# A minibinder for a winged helix-turn-helix transcriptional regulator from Actinomycetota

Target sequence: MPDVFSALANPVRRQILAALRDGPRAVNDLASMFELGRPAVSEHLQVLRKAQLVREEPRGQQRFYHLEAVPLAEVDAWLHPFERYWRARMRDLGSVLDDLAADDAPAPTAASARPTTDIGKNTTA

Starting binder: QSDASRLVEMLELRAKAFEYQAQALLALEDIENKKGKTSGAAIKEARQFIEKAEEYEERFRRLRAQ

Co-folded model of the target and the binder:
Amino acid sequence: MPDVFSALANPVRRQILAALRDGPRAVNDLASMFELGRPAVSEHLQVLRKAQLVREEPRGQQRFYHLEAVPLAEVDAWLHPFERYWRARMRDLGSVLDDLAADDAPAPTAASARPTTDIGKNTTA
Amino acid sequence: QSDASRLVEMLELRAKAFEYQAQALLALEDIENKKGKTSGAAIKEARQFIEKAEEYEERFRRLRAQ
């Protein structure tokens, strides 16, 4: 059973997928782009093909490789719940930095320390 | 093809956001390890990493909504 995450774990394979964004490419094009021998590129493409991340299109004596959307959509769906987690972590980090900045400033008088329960938050959903 | 191209771009934008999130956390660790030595410029740098991460997340969300 092909495993999309194992296929994506290698950075060269992610770069190959990025190169296919603008259209299908043959093995020789990819080999020259990544300074890899043709056998190494063909191996990466077979891993991607078995994970259904690309499909082959024969064109004469060459094969052109196309991106496939379904496994990419599965990765995106798997990553979606982590958006909320990391957004919360960044908000927490921002609060820690605010506290550190206050500790580093010259001590204010009590009157000038009052300020800002301002509602300017990081609000992206 | 264009759906798949859009999804690769979305995943690249998420990867950029994660990179800046990681840099923000490393910058905080650096600040905490150097207590009493520096804070203002280092704090500003950590904030800039948070802001960059948010910018990439917003670009990701706009692309997804298309």

All structures and outcomes here are computed rather than measured, with each mutation's effect inferred from how a predictive model judges the interface.

## The contacts with target R21, E83 and L97

We begin with E9L, in the binder's first helix, where E9 lies against target R21 and forms a salt bridge with it. The mutation is predicted to be neutral, so the starting design remains the incumbent, our best so far. Leucine still leans on R21, and binder V8 and L11 pick up contacts nearby, which may offset the lost charge pair.

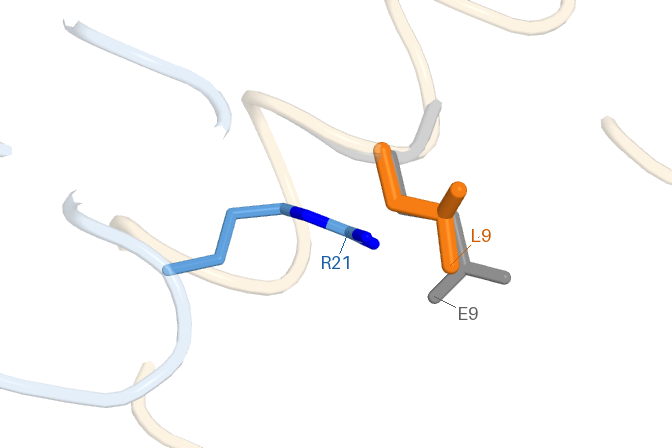
E9L beside target R21, with the old side chain in gray, the new one in orange and target residues in blue. Throughout, dashed lines are the polar contacts of just the one model drawn; the text follows the consensus of the predictions, so the two can differ.

Round 2 tries F60K in the second helix, where the phenylalanine only grazes target D76 and E83. This is predicted to be beneficial, and K60 is carried forward. The lysine forms a salt bridge with E83, while binder R64 gives up its bonds to H80 and E83. A positive charge probably suits this acidic patch better than an aromatic ring does.

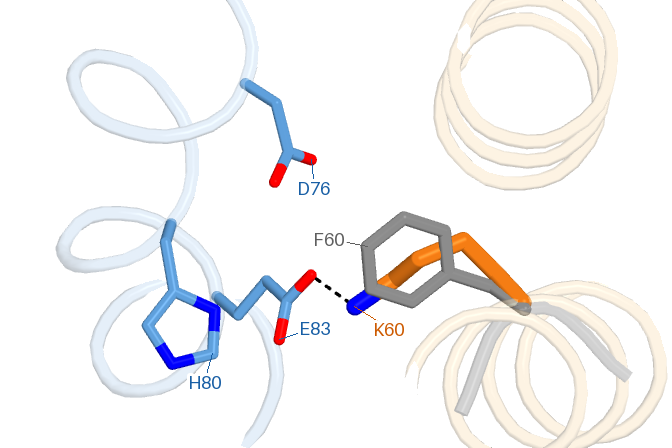
F60K with target D76, H80 and E83.

Round 3 pairs E12A with A46F. Binder E12 makes a salt bridge with target R21, and A46 rests on target L97. Together the mutations are predicted to be severely damaging, and the model can no longer place the binder reliably. The lost charge pair could be responsible, or the bulky ring, or both.

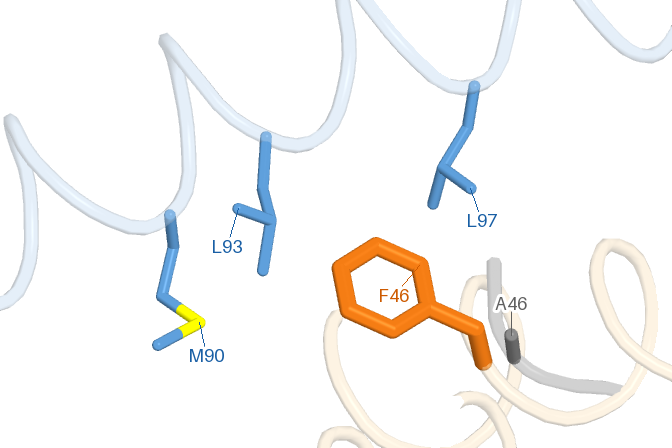
A46F with target M90, L93 and L97.

Next come E12G, Q21L and R61L. E12 pairs with target R21, binder Q21 lies across target W86 and M90, and R61 sits near the like charge of target R87. The prediction is strongly deleterious. L21 keeps the glutamine's partners, but G12 loses touch with the target, L61 hardly reaches R87, and binder L25 and I50 slip off M90. Two large setbacks now involve E12, which suggests that it matters, although neither isolates it.

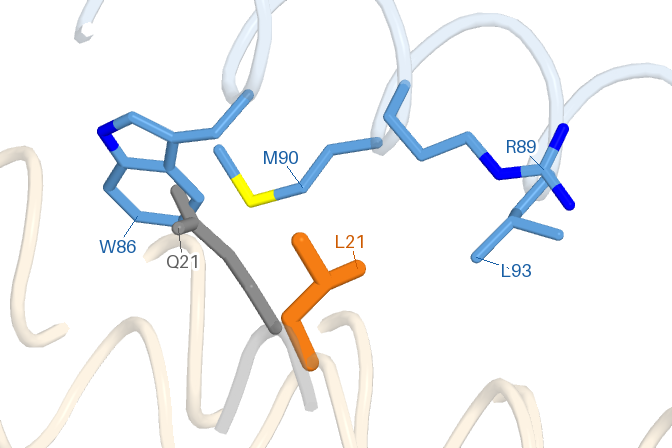
Q21L with target W86, R89, M90 and L93.

## Along the two binder helices

Round 5 makes K52M, at a second-helix position with no lasting contact to the target. The swap is predicted to be tolerated, without displacing the incumbent. Methionine stays out of the interface too, which probably explains the indifference.

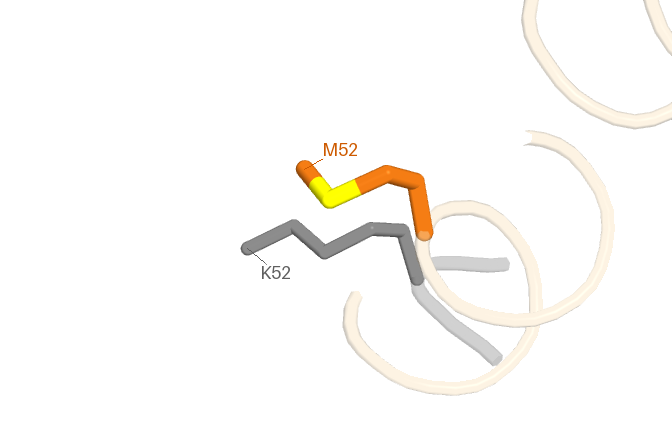
K52M, with no target residue near enough to draw.

Round 6 turns to L25I, in the first helix, where leucine sits against target W86 and M90. Here the predicted effect is neutral, and L25 stays. Isoleucine reaches the same partners, so this greasy surface seems to accept either shape of aliphatic side chain.

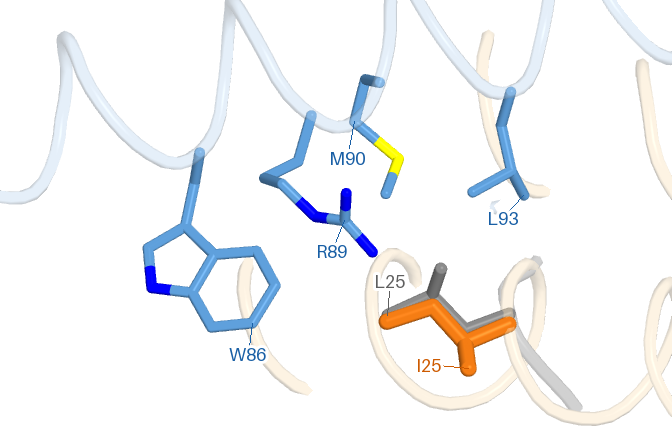
L25I with target W86, R89, M90 and L93.

Round 7 combines A4Y, F18E and R61E. Binder A4 nestles against target L67, E68 and A69, F18 touches target W86, and R61 is close to target R87. The set is predicted to be highly damaging, leaving no trustworthy binding arrangement. Tyrosine may crowd a tight spot, and E18 brings a charge to an aromatic contact. Any attraction between E61 and R87 fails to rescue the combination.

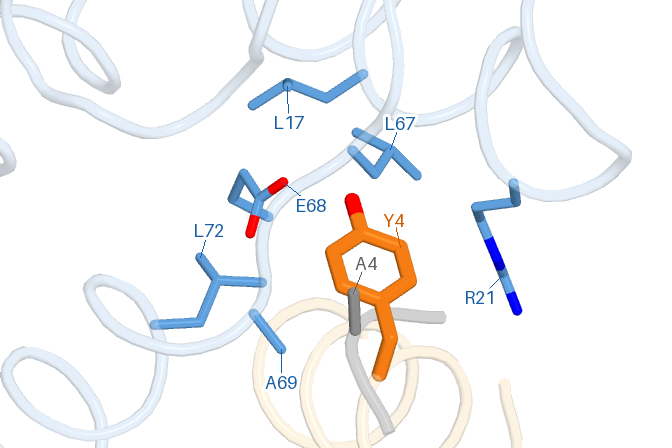
A4Y with target L17, R21, L67, E68, A69 and L72.

In round 8 we have S5G, A15L and I43M. S5 touches target R21 and hydrogen-bonds to its backbone, A15 has no regular partner, and I43 meets target L97, L100 and A101. All three together are predicted to be tolerated, and none is kept. G5 only skims the target, L15 reaches the target's R14, and M43 preserves the isoleucine's contacts. Small gains and losses may be cancelling.

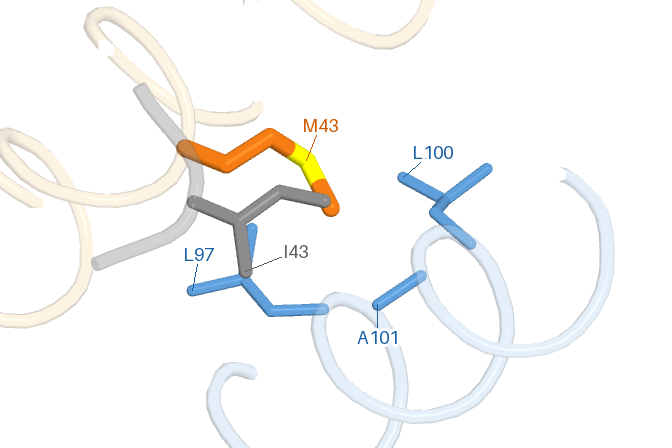
I43M with target L97, L100 and A101.

## The binder's N-terminal end and the surface around target E83

Round 9 takes S5G alone, removing the serine that bonds to the backbone of target R21. It is predicted to be neutral, and the incumbent stands. Glycine makes only glancing contact with R21 and L67, and binder E9 also lets go of R21. Neither the serine's hydrogen bond nor that salt bridge appears essential.

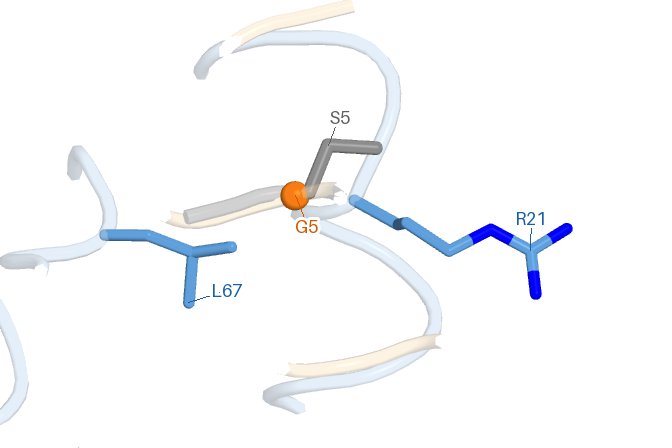
S5G with target R21 and L67.

Round 10 tests R61W, replacing the second-helix arginine that sits near target R87. This one is predicted to be deleterious. Tryptophan scarcely meets E83 and R87, and binder R64 loses contact with H80. Removing a like charge is evidently not enough, perhaps because the large ring finds little to hold on to here.

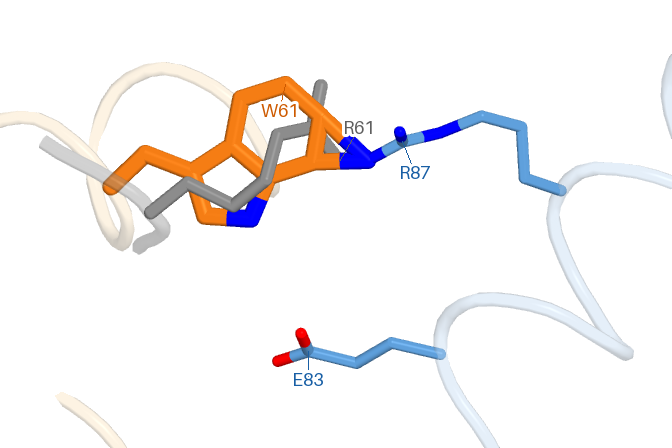
R61W with target E83 and R87.

Round 11 isolates A4Y, at the alanine tucked against target L67, E68 and A69. On its own, the mutation is predicted to be severely damaging, and again no dependable placement emerges. The likely reason is space: the helix approaches closely enough for a methyl group, but not for a ring. This mutation would suffice to explain round 7, so that round tells us little about F18E or R61E.

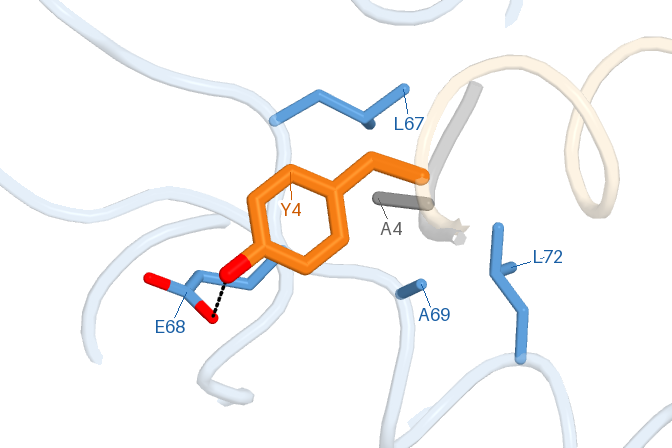
A4Y with target L67, E68, A69 and L72.

Round 12 brings back E9L alongside R14T. E9 pairs with target R21, while the binder's R14 forms a salt bridge with target D76 and lies against L79. The pair is predicted to be advantageous, and both mutations join the incumbent. L9 stays against R21, T14 hydrogen-bonds to target E83, binder L11 gains L72 and D76, and F18 reaches target F82.

Because E9L was neutral earlier, R14T is the likelier contributor, though it is never tried alone. The shorter side chain may let the helix settle, and may free D76 for binder K60 and R64, both of which pair with it in this design.

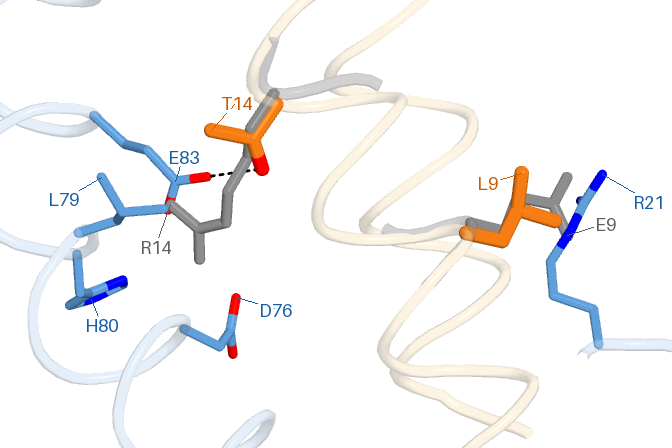
R14T and E9L with target R21, D76, L79, H80 and E83.

Round 13 is E58Q, at a second-helix glutamate that has no consistent partner on the target. Neutral is the prediction, and E58 remains. Glutamine finds no partner either, so the charge seems unimportant in this arrangement.

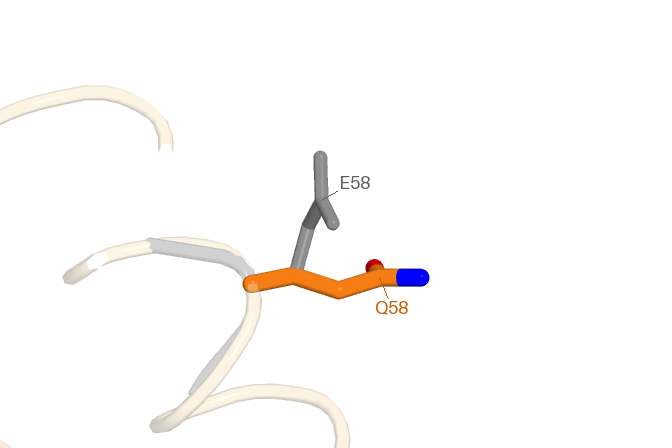
E58Q, with no target residue close enough to be shown.

## The hydrophobic stretch from target L72 to L97, and its edges

Round 14 introduces S5Q, L25Y and I50D. S5 bonds to the backbone of target R21, L25 covers target W86, M90 and L93, and I50 meets M90 and L93. The combination is predicted to be strongly deleterious. Q5 touches R21 without the hydrogen bond, Y25 merely brushes L93, and D50 retains L93 but loses M90. Since position 5 tolerates glycine, suspicion falls on the other two mutations, which give up hydrophobic packing and put a charge against a nonpolar surface.

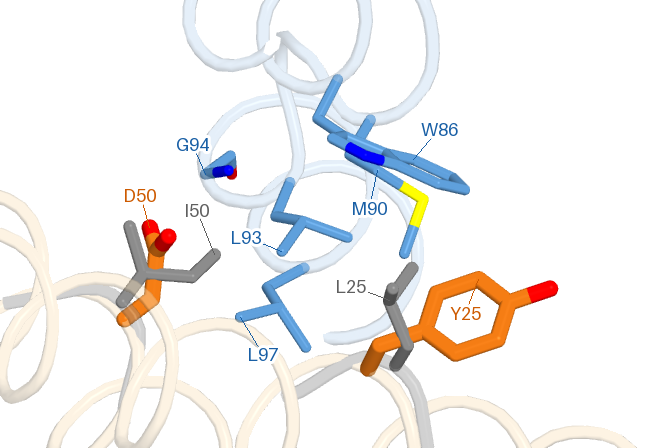
I50D and L25Y with target W86, M90, L93, G94 and L97.

For round 15, the mutations are M10L, F18W and E57R. Binder M10 just reaches target D76, F18 lies on target F82 and E83, and E57 forms a salt bridge with target R87. We get a predicted effect that is very damaging. L10 remains peripheral, and W18 spreads over L79, F82 and W86, but the links from T14 to E83 and from K60 to D76 disappear. R57 now sits against another arginine. The larger ring may dislodge its neighbors, or the like charges may repel, and we cannot separate the two.

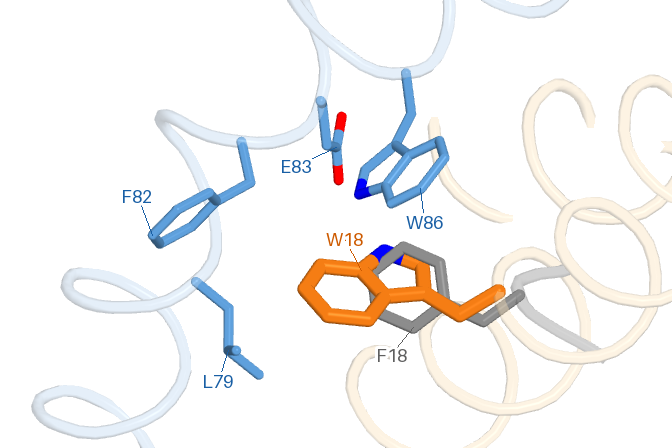
F18W with target L79, F82, E83 and W86.

Round 16 combines T38P with R64K. T38, in the loop between the binder's helices, lightly touches target D104, and R64 pairs with target D76. These mutations are predicted to be tolerated, but are not adopted. Proline rests on target L100, and lysine hydrogen-bonds to H80 in place of the salt bridge, plausibly an even trade.

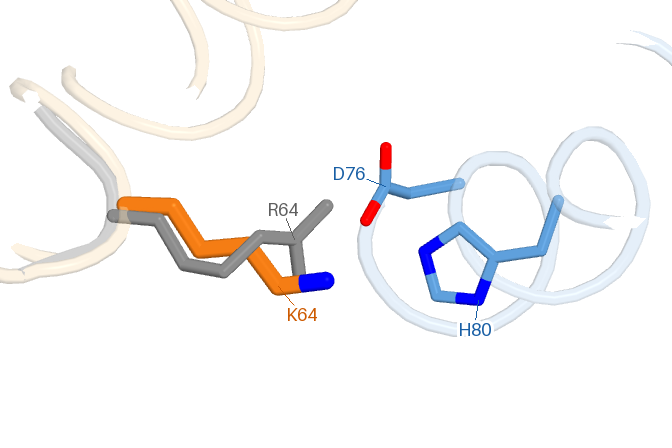
R64K with target D76 and H80.

Round 17 tries Q1M with S5G. At the binder's N-terminus, Q1 and S5 hydrogen-bond to the backbones of target L20 and R21, respectively. The result is predicted to be neutral, leaving the incumbent in place. Both new residues make only faint contact, and binder L9 drifts off R21. These bonds at the rim probably contribute little.

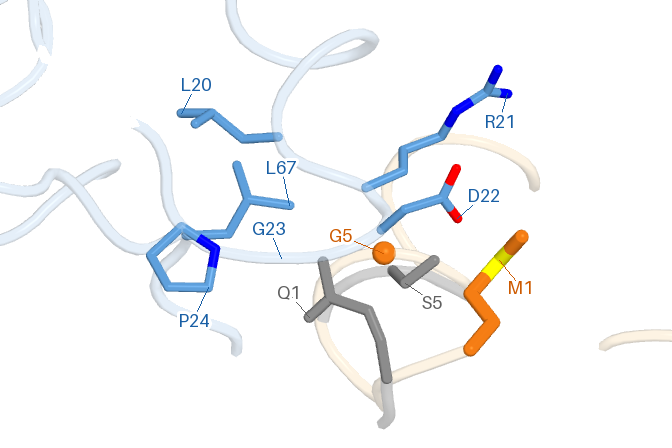
Q1M and S5G with target L20, R21, D22, G23, P24 and L67.

In round 18, D3E accompanies L11N, both in the first helix. D3 hardly contacts target A69, whereas L11 is seated against target L72, V75 and D76. This pairing is predicted to be deleterious. E3 now lies against A69, and N11 hydrogen-bonds to the backbone of L72 while still touching V75 and D76. The asparagine is the more likely cause, since one polar bond may not repay the loss of a leucine in a largely hydrophobic site.

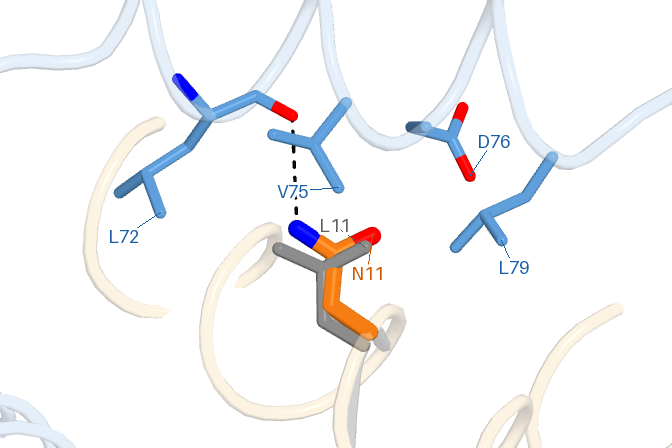
L11N with target L72, V75, D76 and L79.

Round 19 makes A46L, A53G and E57A along the second helix. A46 touches target L97, A53 has no stable contact, and E57 pairs with target R87. The trio is predicted to be beneficial and becomes the incumbent. L46 lies on L97, G53 still has no partner, and A57 rests against R87. Binder E54 and E58 now form salt bridges with R87, and R64 bonds to H80, although L28 and I43 shed some contacts.

Leucine may cover L97 better, and the smaller residues may let the neighboring glutamates reach R87, but no mutation can be credited individually. Notice that E58, idle in round 13, now has a partner.

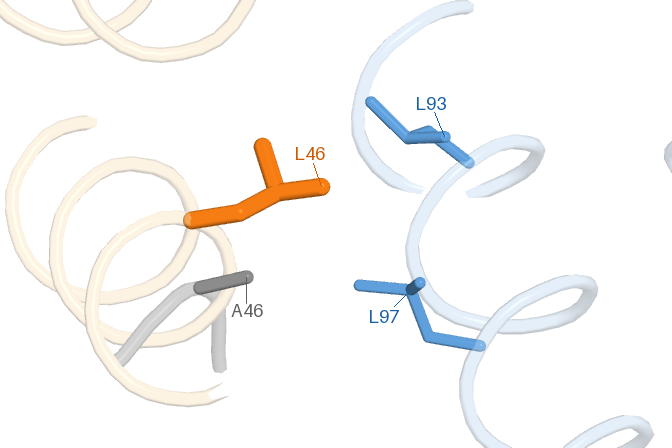
A46L with target L93 and L97.

## The interface as a whole

The design from round 19 is the best overall, carrying E9L, R14T, A46L, A53G, E57A and F60K. It is predicted to be far better than the start, with a confidently modelled interface.

Final binder: QSDASRLVLMLELTAKAFEYQAQALLALEDIENKKGKTSGAAIKELRQFIEKGEEYAERKRRLRAQ

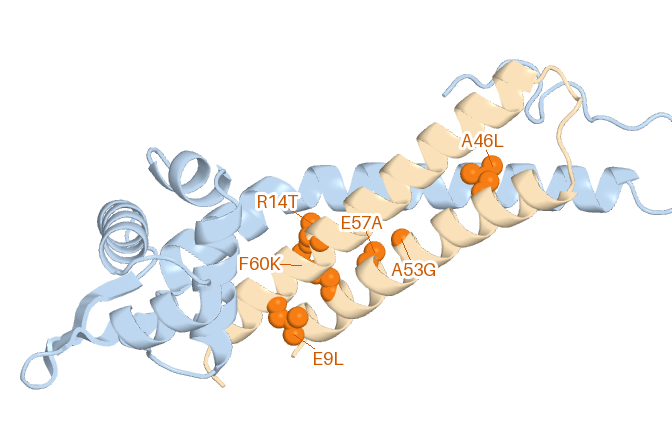
The final complex, with the target in pale blue, the binder in pale orange and side chains that differ from the start as orange spheres.

So what does this target want? The predictions favor a small residue at binder position 4, against target L67 to A69, followed by aliphatic side chains at 7, 8 and 11 around target L72. They favor keeping E12 opposite target R21, though that evidence comes only from combined mutations. Positions 1, 5 and 9 are more forgiving.

Farther along, the favored design places F18 on target F82, and Q21 and L25 on W86 and M90. Aliphatic residues at 28, 43, 46 and 50 cover the stretch from M90 to L97, with R47 pairing with target D98. Isoleucine also serves at 25, and methionine appears acceptable at 43.

On the polar side, the predictions favor a short hydrogen-bonding residue at 14 and positive charges at 60 and 64, facing target D76, H80 and E83. Lysine at 60 is the one gain shown by a single mutation. Glutamates at 54 and 58, with a small residue at 57, complement target R87.

The clearest things to avoid are tyrosine at 4 and tryptophan at 61, each predicted to be damaging by itself. With less certainty, the predictions also disfavor polar replacements at 11 and 50, larger rings at 18, 25 and 46, and a positive charge at 57.